The binder, an antibody Fv, covered a patch of helix, strand and loop on a bacterial BrnT family toxin, where nonpolar side chains lay among charged ones.

Target sequence: MSVPTTPEFEWDATKARENLKKHGVAFEEALTVFADPLARIFDDPDHSENEQRELIVGHSAQQRLLVVSFTERQPRTRIISAREATTLERRDYEENGPKTTA

Starting binder: VH: EVQLVQSGAEVKKPGESLKISCKGSGYDFTLFMMGWVRQMPGKGLEWMGIIVLLFDEIRYSPSFQGQVTISADKSISTAYLQWSSLKASDTAMYYCARQEAIYRPLRFWGQGTLVTVSS VL: DIQMTQSPSSLSASVGDRVTITCRASQSVDKYLNWYQQKPGKAPKLLIYAISRLFSGVPSRFSGSGSGTDFTLTISSLQPEDFATYYCQQGYNYPLTFGQGTKVEVK

Predicted starting complex, target first:
Amino acid sequence: MSVPTTPEFEWDATKARENLKKHGVAFEEALTVFADPLARIFDDPDHSENEQRELIVGHSAQQRLLVVSFTERQPRTRIISAREATTLERRDYEENGPKTTA
Amino acid sequence: EVQLVQSGAEVKKPGESLKISCKGSGYDFTLFMMGWVRQMPGKGLEWMGIIVLLFDEIRYSPSFQGQVTISADKSISTAYLQWSSLKASDTAMYYCARQEAIYRPLRFWGQGTLVTVSS
Amino acid sequence: DIQMTQSPSSLSASVGDRVTITCRASQSVDKYLNWYQQKPGKAPKLLIYAISRLFSGVPSRFSGSGSGTDFTLTISSLQPEDFATYYCQQGYNYPLTFGQGTKVEVK
Repeated sequence: MSVPTTPEFEWDATKARENLKKHGVAFEEALTVFADPLARIFDDPDHSENEQRELIVGHSAQQRLLVVSFTERQPRTRIISAREATTLERRDYEENGPKTTA
Repeated sequence: EVQLVQSGAEVKKPGESLKISCKGSGYDFTLFMMGWVRQMPGKGLEWMGIIVLLFDEIRYSPSFQGQVTISADKSISTAYLQWSSLKASDTAMYYCARQEAIYRPLRFWGQGTLVTVSS
Repeated sequence: DIQMTQSPSSLSASVGDRVTITCRASQSVDKYLNWYQQKPGKAPKLLIYAISRLFSGVPSRFSGSGSGTDFTLTISSLQPEDFATYYCQQGYNYPLTFGQGTKVEVK
């Protein structure tokens, strides 16, 4: 199943290739995490810089729990990196996530 | 450019059905959530629910569960809000608004559809 | 449901005034607190998200602050185009909820 690219997301092509090789996650898959209604967003503050990095943790269209690092580069969202959640991160996500409907 | 264009104003009588639309353009319609917000005359904003197109999931605010139907036609990039039997209390402005994720703001809004229901 | 209560419901101000609007959540909404501006007959526009982050194109006279349950929108020097109704909104839990609005009127 292909996941389309949209003009609302951007990334460095070299970093995308490196990320796929290192983590097995294409940025085309990573952007689908933003559509997960149960995704959680965390700050990754850098108090000495203007760039505000954030993490989104949620399920991709391929049903993997991913951790995606991103920043707002209005009008677009810049994807910096993406990987599968670790066992500890999955446990924390499942125990501390938003309420789900039955 | 992201645009949400809603169907035109409606004047209806109680008991009639109605389906209003919101067409999204300038983006991949299936990658985002489309929400609906009601604003009764002179009142504030009320979130009604969303449709999550990527996962084919619909979530309603408890206040609107069973009162309206949210749906979409992906082939024409259009979301819908529908009543089977309108009440006078359904008179309001209805906005569609696109959302990127639950924790993200309602960034893009349609122009609104005024629905007037009177006897 | 998380209730959002704004104060005041309305206020009168003059151009150049400092305007402060508060928003209280019935429980913690973490950082998922947004502010919108709405003018009569128009859709709301996003001003501030994540408590204090200005949306693109929003003038720097707007600022947001707060934490947990108590939040503030400040307009440092009111301009003629700022007379409008302002809404806070929590994005932490379903259903998403808005404050009842604060109308900023010409004195």

All structures and binding outcomes here came from computation, and none was measured. Residues are numbered sequentially along each chain, not by an antibody scheme. Each round made one or two swaps in the incumbent, the best design so far, and was judged against it.

## Round 1

Light-chain Tyr49His + Leu54Val probably left the binder holding the target less tightly. The swaps lay in the framework and CDR-L2, but neither design had a reliably placed complex, so contacts could not explain the result.

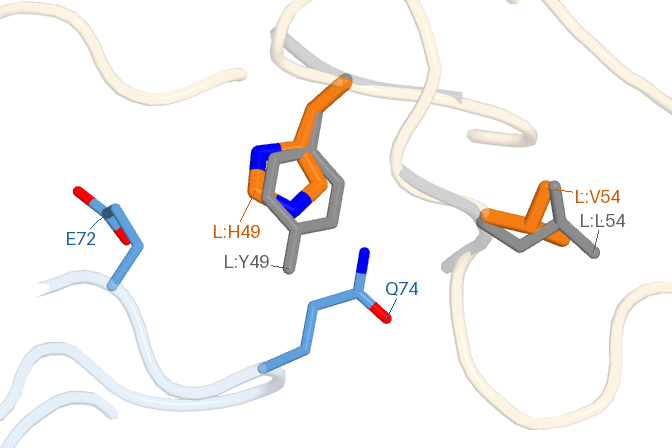
Light-chain Tyr49His + Leu54Val near target Glu72 and Gln74, with the old binder laid onto the new pose, old side chains gray, new ones orange and target residues blue. In every panel, a dashed line is a polar contact in that particular model; a bond that most other predictions lack is treated as absent in the text.

## Round 2

The heavy-chain Leu31Trp + Leu54Phe variant's predicted affinity sank below the incumbent's. With larger aromatic side chains in CDR-H1 and CDR-H2, the binder's position remained uncertain.

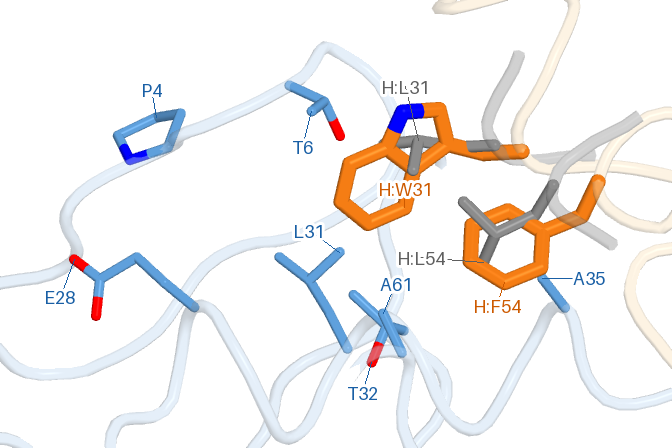
Heavy-chain Leu31Trp + Leu54Phe near target Leu31, Thr32, Ala35 and Ala61.

## Round 3

With heavy-chain Asp28Ser swapped in, the design ended up a weaker predicted binder. CDR-H1 lost a negative charge, but there was still no dependable interface to interpret.

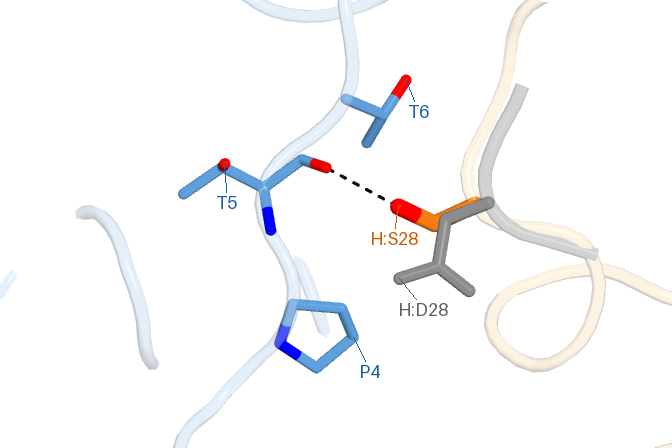
Heavy-chain Asp28Ser near target Pro4, Thr5 and Thr6.

## Round 4

Predicted binding with heavy-chain Val52Ala improved greatly, and this design became the incumbent. The complex now had a well-defined arrangement, with the CDR-H2 alanine against target Pro37. Valine's branched side chain may have been too bulky to let the loop approach that rigid ring.

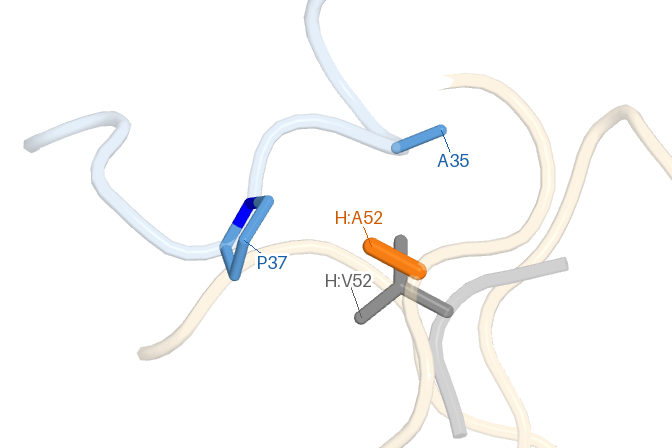
Heavy-chain Val52Ala near target Ala35 and Pro37.

## Round 5

Heavy-chain Leu31Met + Arg104Lys amounted to a downgrade in predicted binding. Methionine only grazed target Leu31, where leucine had rested firmly. In CDR-H3, lysine kept arginine's salt bridge to target Glu72 but lost its packing against target Phe34 and Ile41 and its hydrogen bond to target Thr77. Charge alone may not have replaced arginine's broad, flat tip.

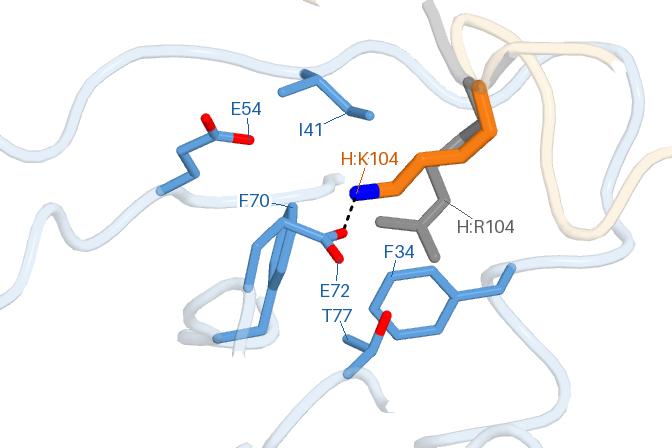
Heavy-chain Arg104Lys near target Phe34, Ile41, Glu72 and Thr77.

## Round 6

Heavy-chain Met33Phe + Met34Ile probably loosened the binder's hold. At CDR-H1 position 33, phenylalanine kept contact with target Ala35 and Pro37 but lost Asp36, while neither residue at binder position 34 engaged the target steadily. Heavy-chain Ala101 also lost its backbone hydrogen bond to target Phe34, suggesting that the stiffer side chains disturbed CDR-H3.

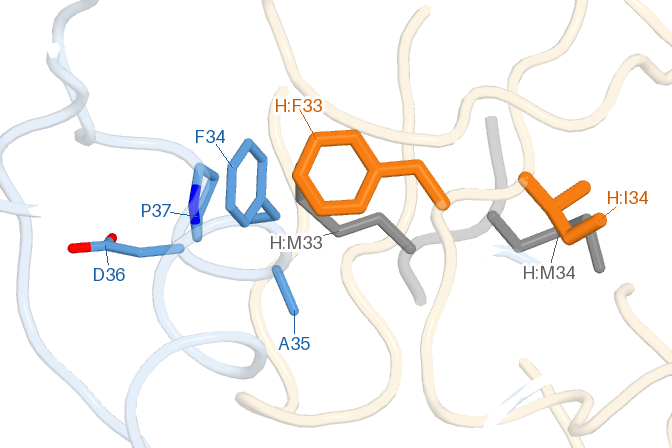
Heavy-chain Met33Phe + Met34Ile near target Phe34, Ala35, Asp36 and Pro37.

## Round 7

Tried on the new incumbent, heavy-chain Asp28Ser again lowered predicted affinity. Aspartate had no lasting contact, serine brushed target Thr6, and heavy-chain Arg104 came away from target Phe34. These small changes offered no clear explanation.

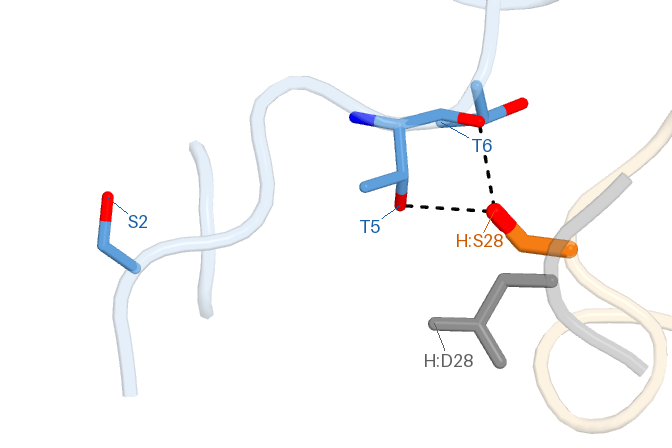
Heavy-chain Asp28Ser near target Ser2, Thr5 and Thr6.

## Round 8

Swapping in heavy-chain Asp28Val + Phe55Tyr gave a weaker predicted binder. In CDR-H2, tyrosine kept phenylalanine's contacts with target Ala35, Asp36, His59 and Ser60, and added hydrogen bonds to the target backbone at Thr32, His59 and Ala61. Valine, like aspartate, made no steady contact. The cost may have come from burying a hydroxyl or from losing the acid.

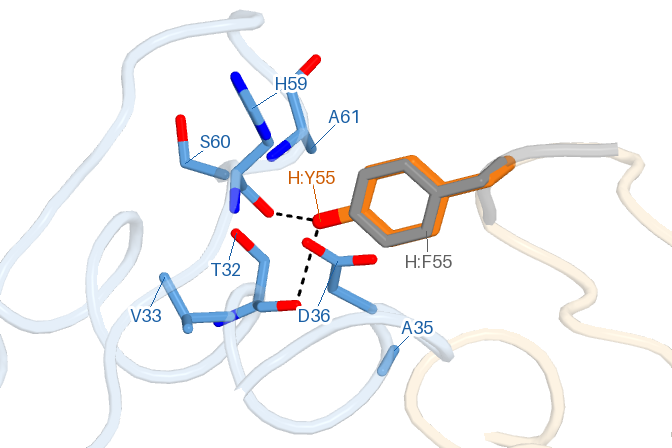
Heavy-chain Phe55Tyr near target Thr32, His59, Ser60 and Ala61.

## Round 9

Modelled binding with heavy-chain Gly26Val + light-chain Ser56Val worsened. The heavy-chain valine grazed target Pro7, where glycine had no partner. The CDR-L2 valine kept serine's backbone hydrogen bond to target Gln74 and added packing there. The added contacts did not account for the decline.

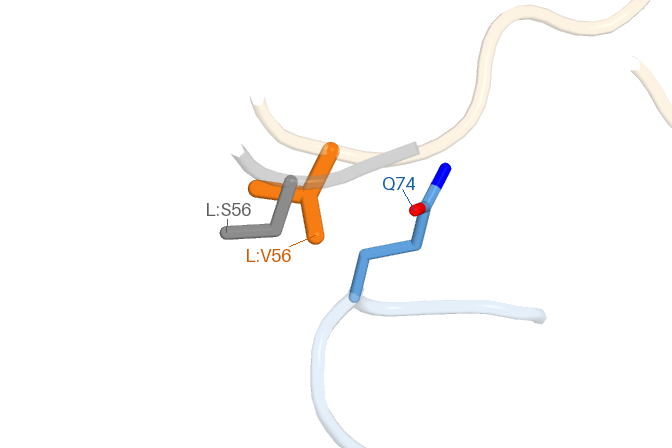
Light-chain Ser56Val near target Gln74.

## Round 10

Heavy-chain Glu100Pro + Arg104Tyr was a large downgrade to predicted binding. Tyrosine hydrogen-bonded to target Glu72 but could not replace arginine's salt bridge, and it lost the packing against target Phe34 and Ile41. Proline, like glutamate, only skimmed the target, though its ring may have constrained CDR-H3, where Ala101 lost its backbone hydrogen bond.

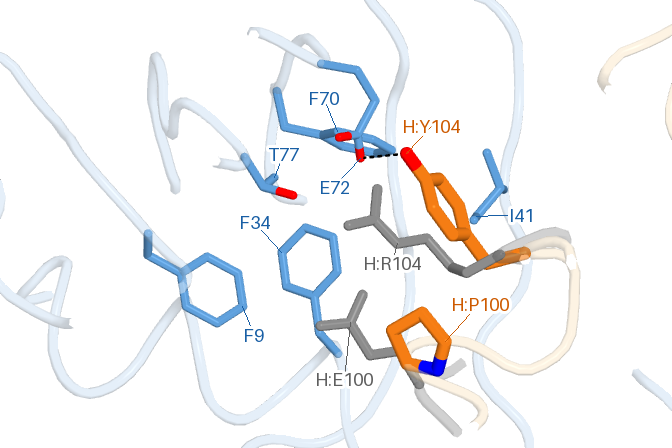
Heavy-chain Glu100Pro + Arg104Tyr near target Phe34, Ile41 and Glu72.

## Round 11

Heavy-chain Phe32Tyr + Leu54Phe was predicted to leave the binder holding far less tightly. Phe32 had lain against target Glu8 and Phe9, and Leu54 against target Thr32, Ala35 and Ala61. After the swaps the binder could no longer be placed reliably, perhaps because one or both sites lacked room.

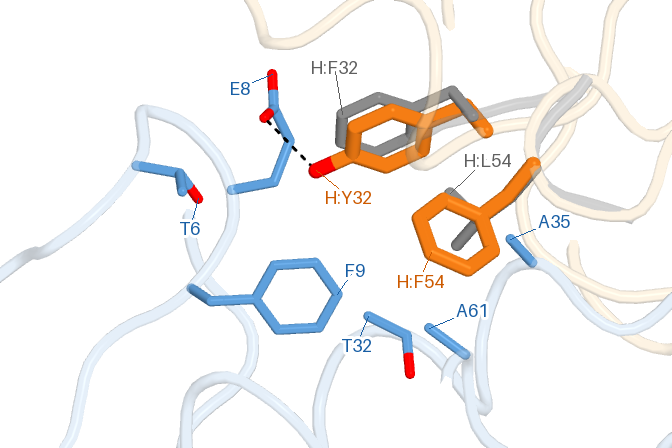
Heavy-chain Phe32Tyr + Leu54Phe near target Glu8, Phe9, Thr32, Ala35 and Ala61.

## Round 12

The heavy-chain Arg107Phe variant's computed affinity fell below the incumbent's. This CDR-H3 arginine had hydrogen-bonded to the backbone of target Pro75. Phenylalanine's side chain has no donor and merely brushed target Glu72, so the lost polar contact was a plausible cause.

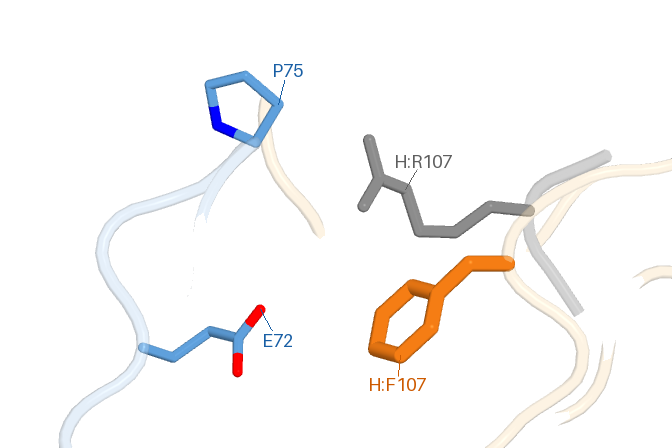
Heavy-chain Arg107Phe near target Glu72 and Pro75.

## Round 13

With heavy-chain Phe55Val + light-chain Arg53Leu, the design ended up a much weaker predicted binder. Valine gave up the ring's broad contact with target Ala35, Asp36, His59 and Ser60, only grazing Ala35 and Pro37. In CDR-L2, leucine lost arginine's hydrogen bond and packing with target Gln52. Either loss could have mattered.

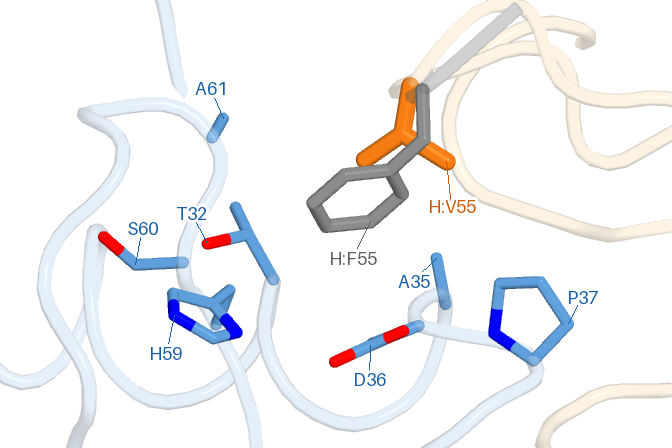
Heavy-chain Phe55Val near target Ala35, Asp36, His59 and Ser60.

## Round 14

Predicted binding with heavy-chain Asp28Glu + Tyr103Ser improved, and both swaps were carried forward. In CDR-H3, serine kept tyrosine's contact with target Ile41 but released target Arg40, which gained packing and a backbone hydrogen bond from light-chain Tyr92. The smaller residue may have made room for the light chain. Glutamate preserved the negative charge, still without a steady contact, and neither swap was tested alone.

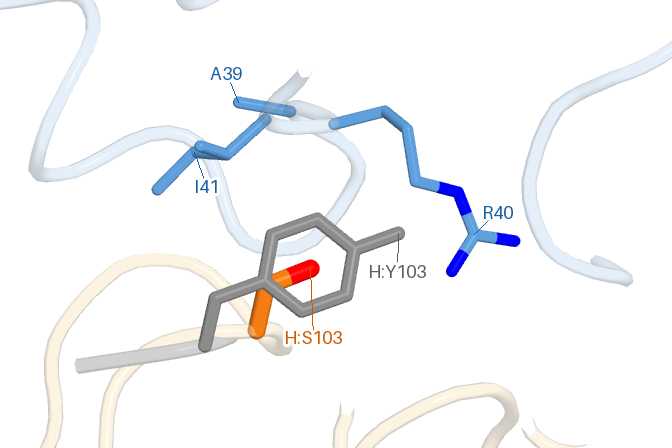
Heavy-chain Tyr103Ser near target Ala39, Arg40 and Ile41.

## Round 15

Heavy-chain Ser103Arg + Arg107Ser counted as a severe downgrade to modelled binding. Ser103 had rested against target Ile41, while Arg107 by now only grazed target Pro75. The variant had no dependable placement. A long, positive side chain near target Arg40 might have caused crowding or repulsion.

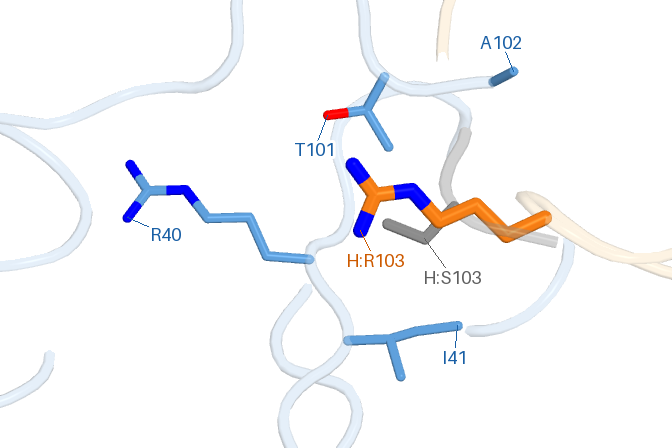
Heavy-chain Ser103Arg near target Arg40 and Ile41.

## Round 16

Heavy-chain Leu54Gly + light-chain Tyr92Thr probably left the binder with a far looser grip. Glycine reduced leucine's packing against target Thr32, Ala35 and Ala61 to a faint touch on Ala61. In CDR-L3, threonine lost both of tyrosine's interactions with target Arg40. Each replacement seemed too small to fill its site.

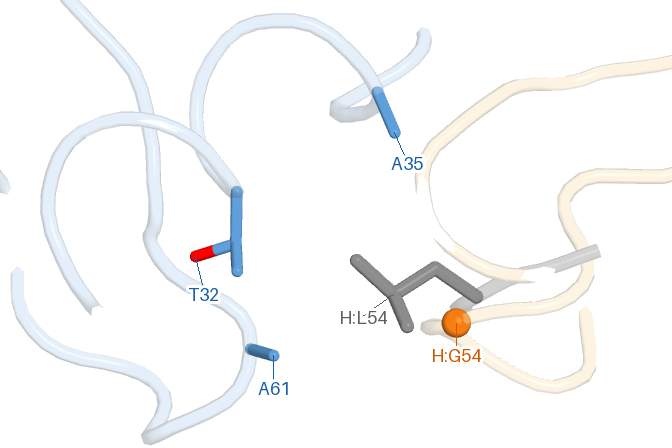
Heavy-chain Leu54Gly near target Thr32, Ala35 and Ala61.

## Round 17

The heavy-chain Gly26His + light-chain Tyr32Glu variant's predicted affinity rose, making it the incumbent. Histidine, like glycine, had no steady partner. In CDR-L1, glutamate only brushed target Ile41, giving up tyrosine's packing and its hydrogen bond to that backbone. Heavy-chain Ala101 traded its hydrogen bond with target Phe34 for packing, and heavy-chain Ile102 settled against target Phe70 and Glu72. The gain may have come from this repositioning of CDR-H3, though neither swap could be credited alone.

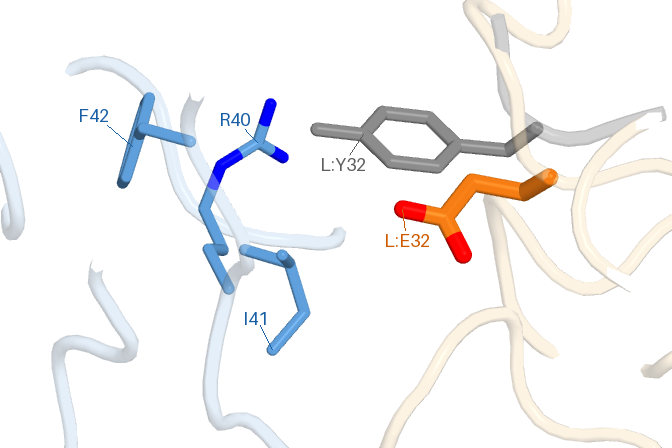
Light-chain Tyr32Glu near target Arg40, Ile41 and Phe42.

## Round 18

With heavy-chain Ile50Asn swapped in, the design was predicted to bind much like the incumbent, which stayed. The CDR-H2 isoleucine had only skimmed target Pro37 and asparagine made no lasting contact, so there was apparently little to lose.

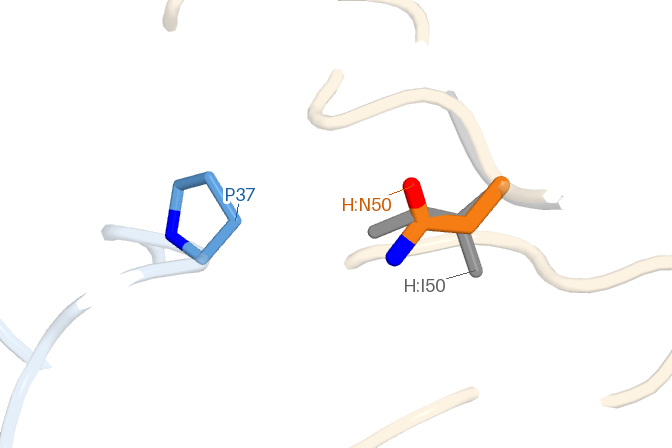
Heavy-chain Ile50Asn near target Pro37.

## What the predictions favored

The best design came from round 17 and was predicted to bind far better than the start. It carried heavy-chain Gly26His + Asp28Glu + Val52Ala + Tyr103Ser and light-chain Tyr32Glu.

Final binder: VH: EVQLVQSGAEVKKPGESLKISCKGSHYEFTLFMMGWVRQMPGKGLEWMGIIALLFDEIRYSPSFQGQVTISADKSISTAYLQWSSLKASDTAMYYCARQEAISRPLRFWGQGTLVTVSS VL: DIQMTQSPSSLSASVGDRVTITCRASQSVDKELNWYQQKPGKAPKLLIYAISRLFSGVPSRFSGSGSGTDFTLTISSLQPEDFATYYCQQGYNYPLTFGQGTKVEVK

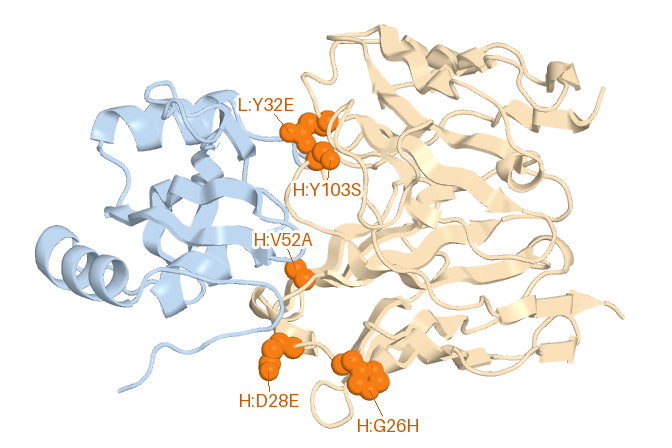
The whole final complex, with the target pale blue, the binder pale orange and side chains that differ from the start as orange spheres.

The predictions favored a closely fitted nonpolar center. Target Pro37 took a small residue at heavy-chain 52, the only swap shown to help by itself, flanked by heavy-chain Met33 and light-chain Tyr94. Target Ala35 and Ala61 suited a medium aliphatic side chain at heavy-chain 54 and phenylalanine at 55. Heavy-chain Leu31, Phe32, Ala101 and Ile102 extended the packing.

Around that center, the target's acids favored positive partners: heavy-chain Arg98 for target Glu8, light-chain Lys31 for target Asp43, and light-chain Arg53 for target Glu54 and Glu72. Light-chain Tyr49 and the CDR-L2 backbone hydrogen-bonded to target Gln74. Arginine was also preferred at heavy-chain 107 and 104, the latter finally bonding to the backbone of target Pro37 and Ala39. Less certainly, the results favored a small residue at heavy-chain 103 and an acid at heavy-chain 28.

Although most evidence came from paired swaps, the predictions argued against enlarging heavy-chain 31, 32, 33 or 54, shrinking heavy-chain 54 or 55, replacing the interface arginines, or assuming that extra contacts meant tighter binding.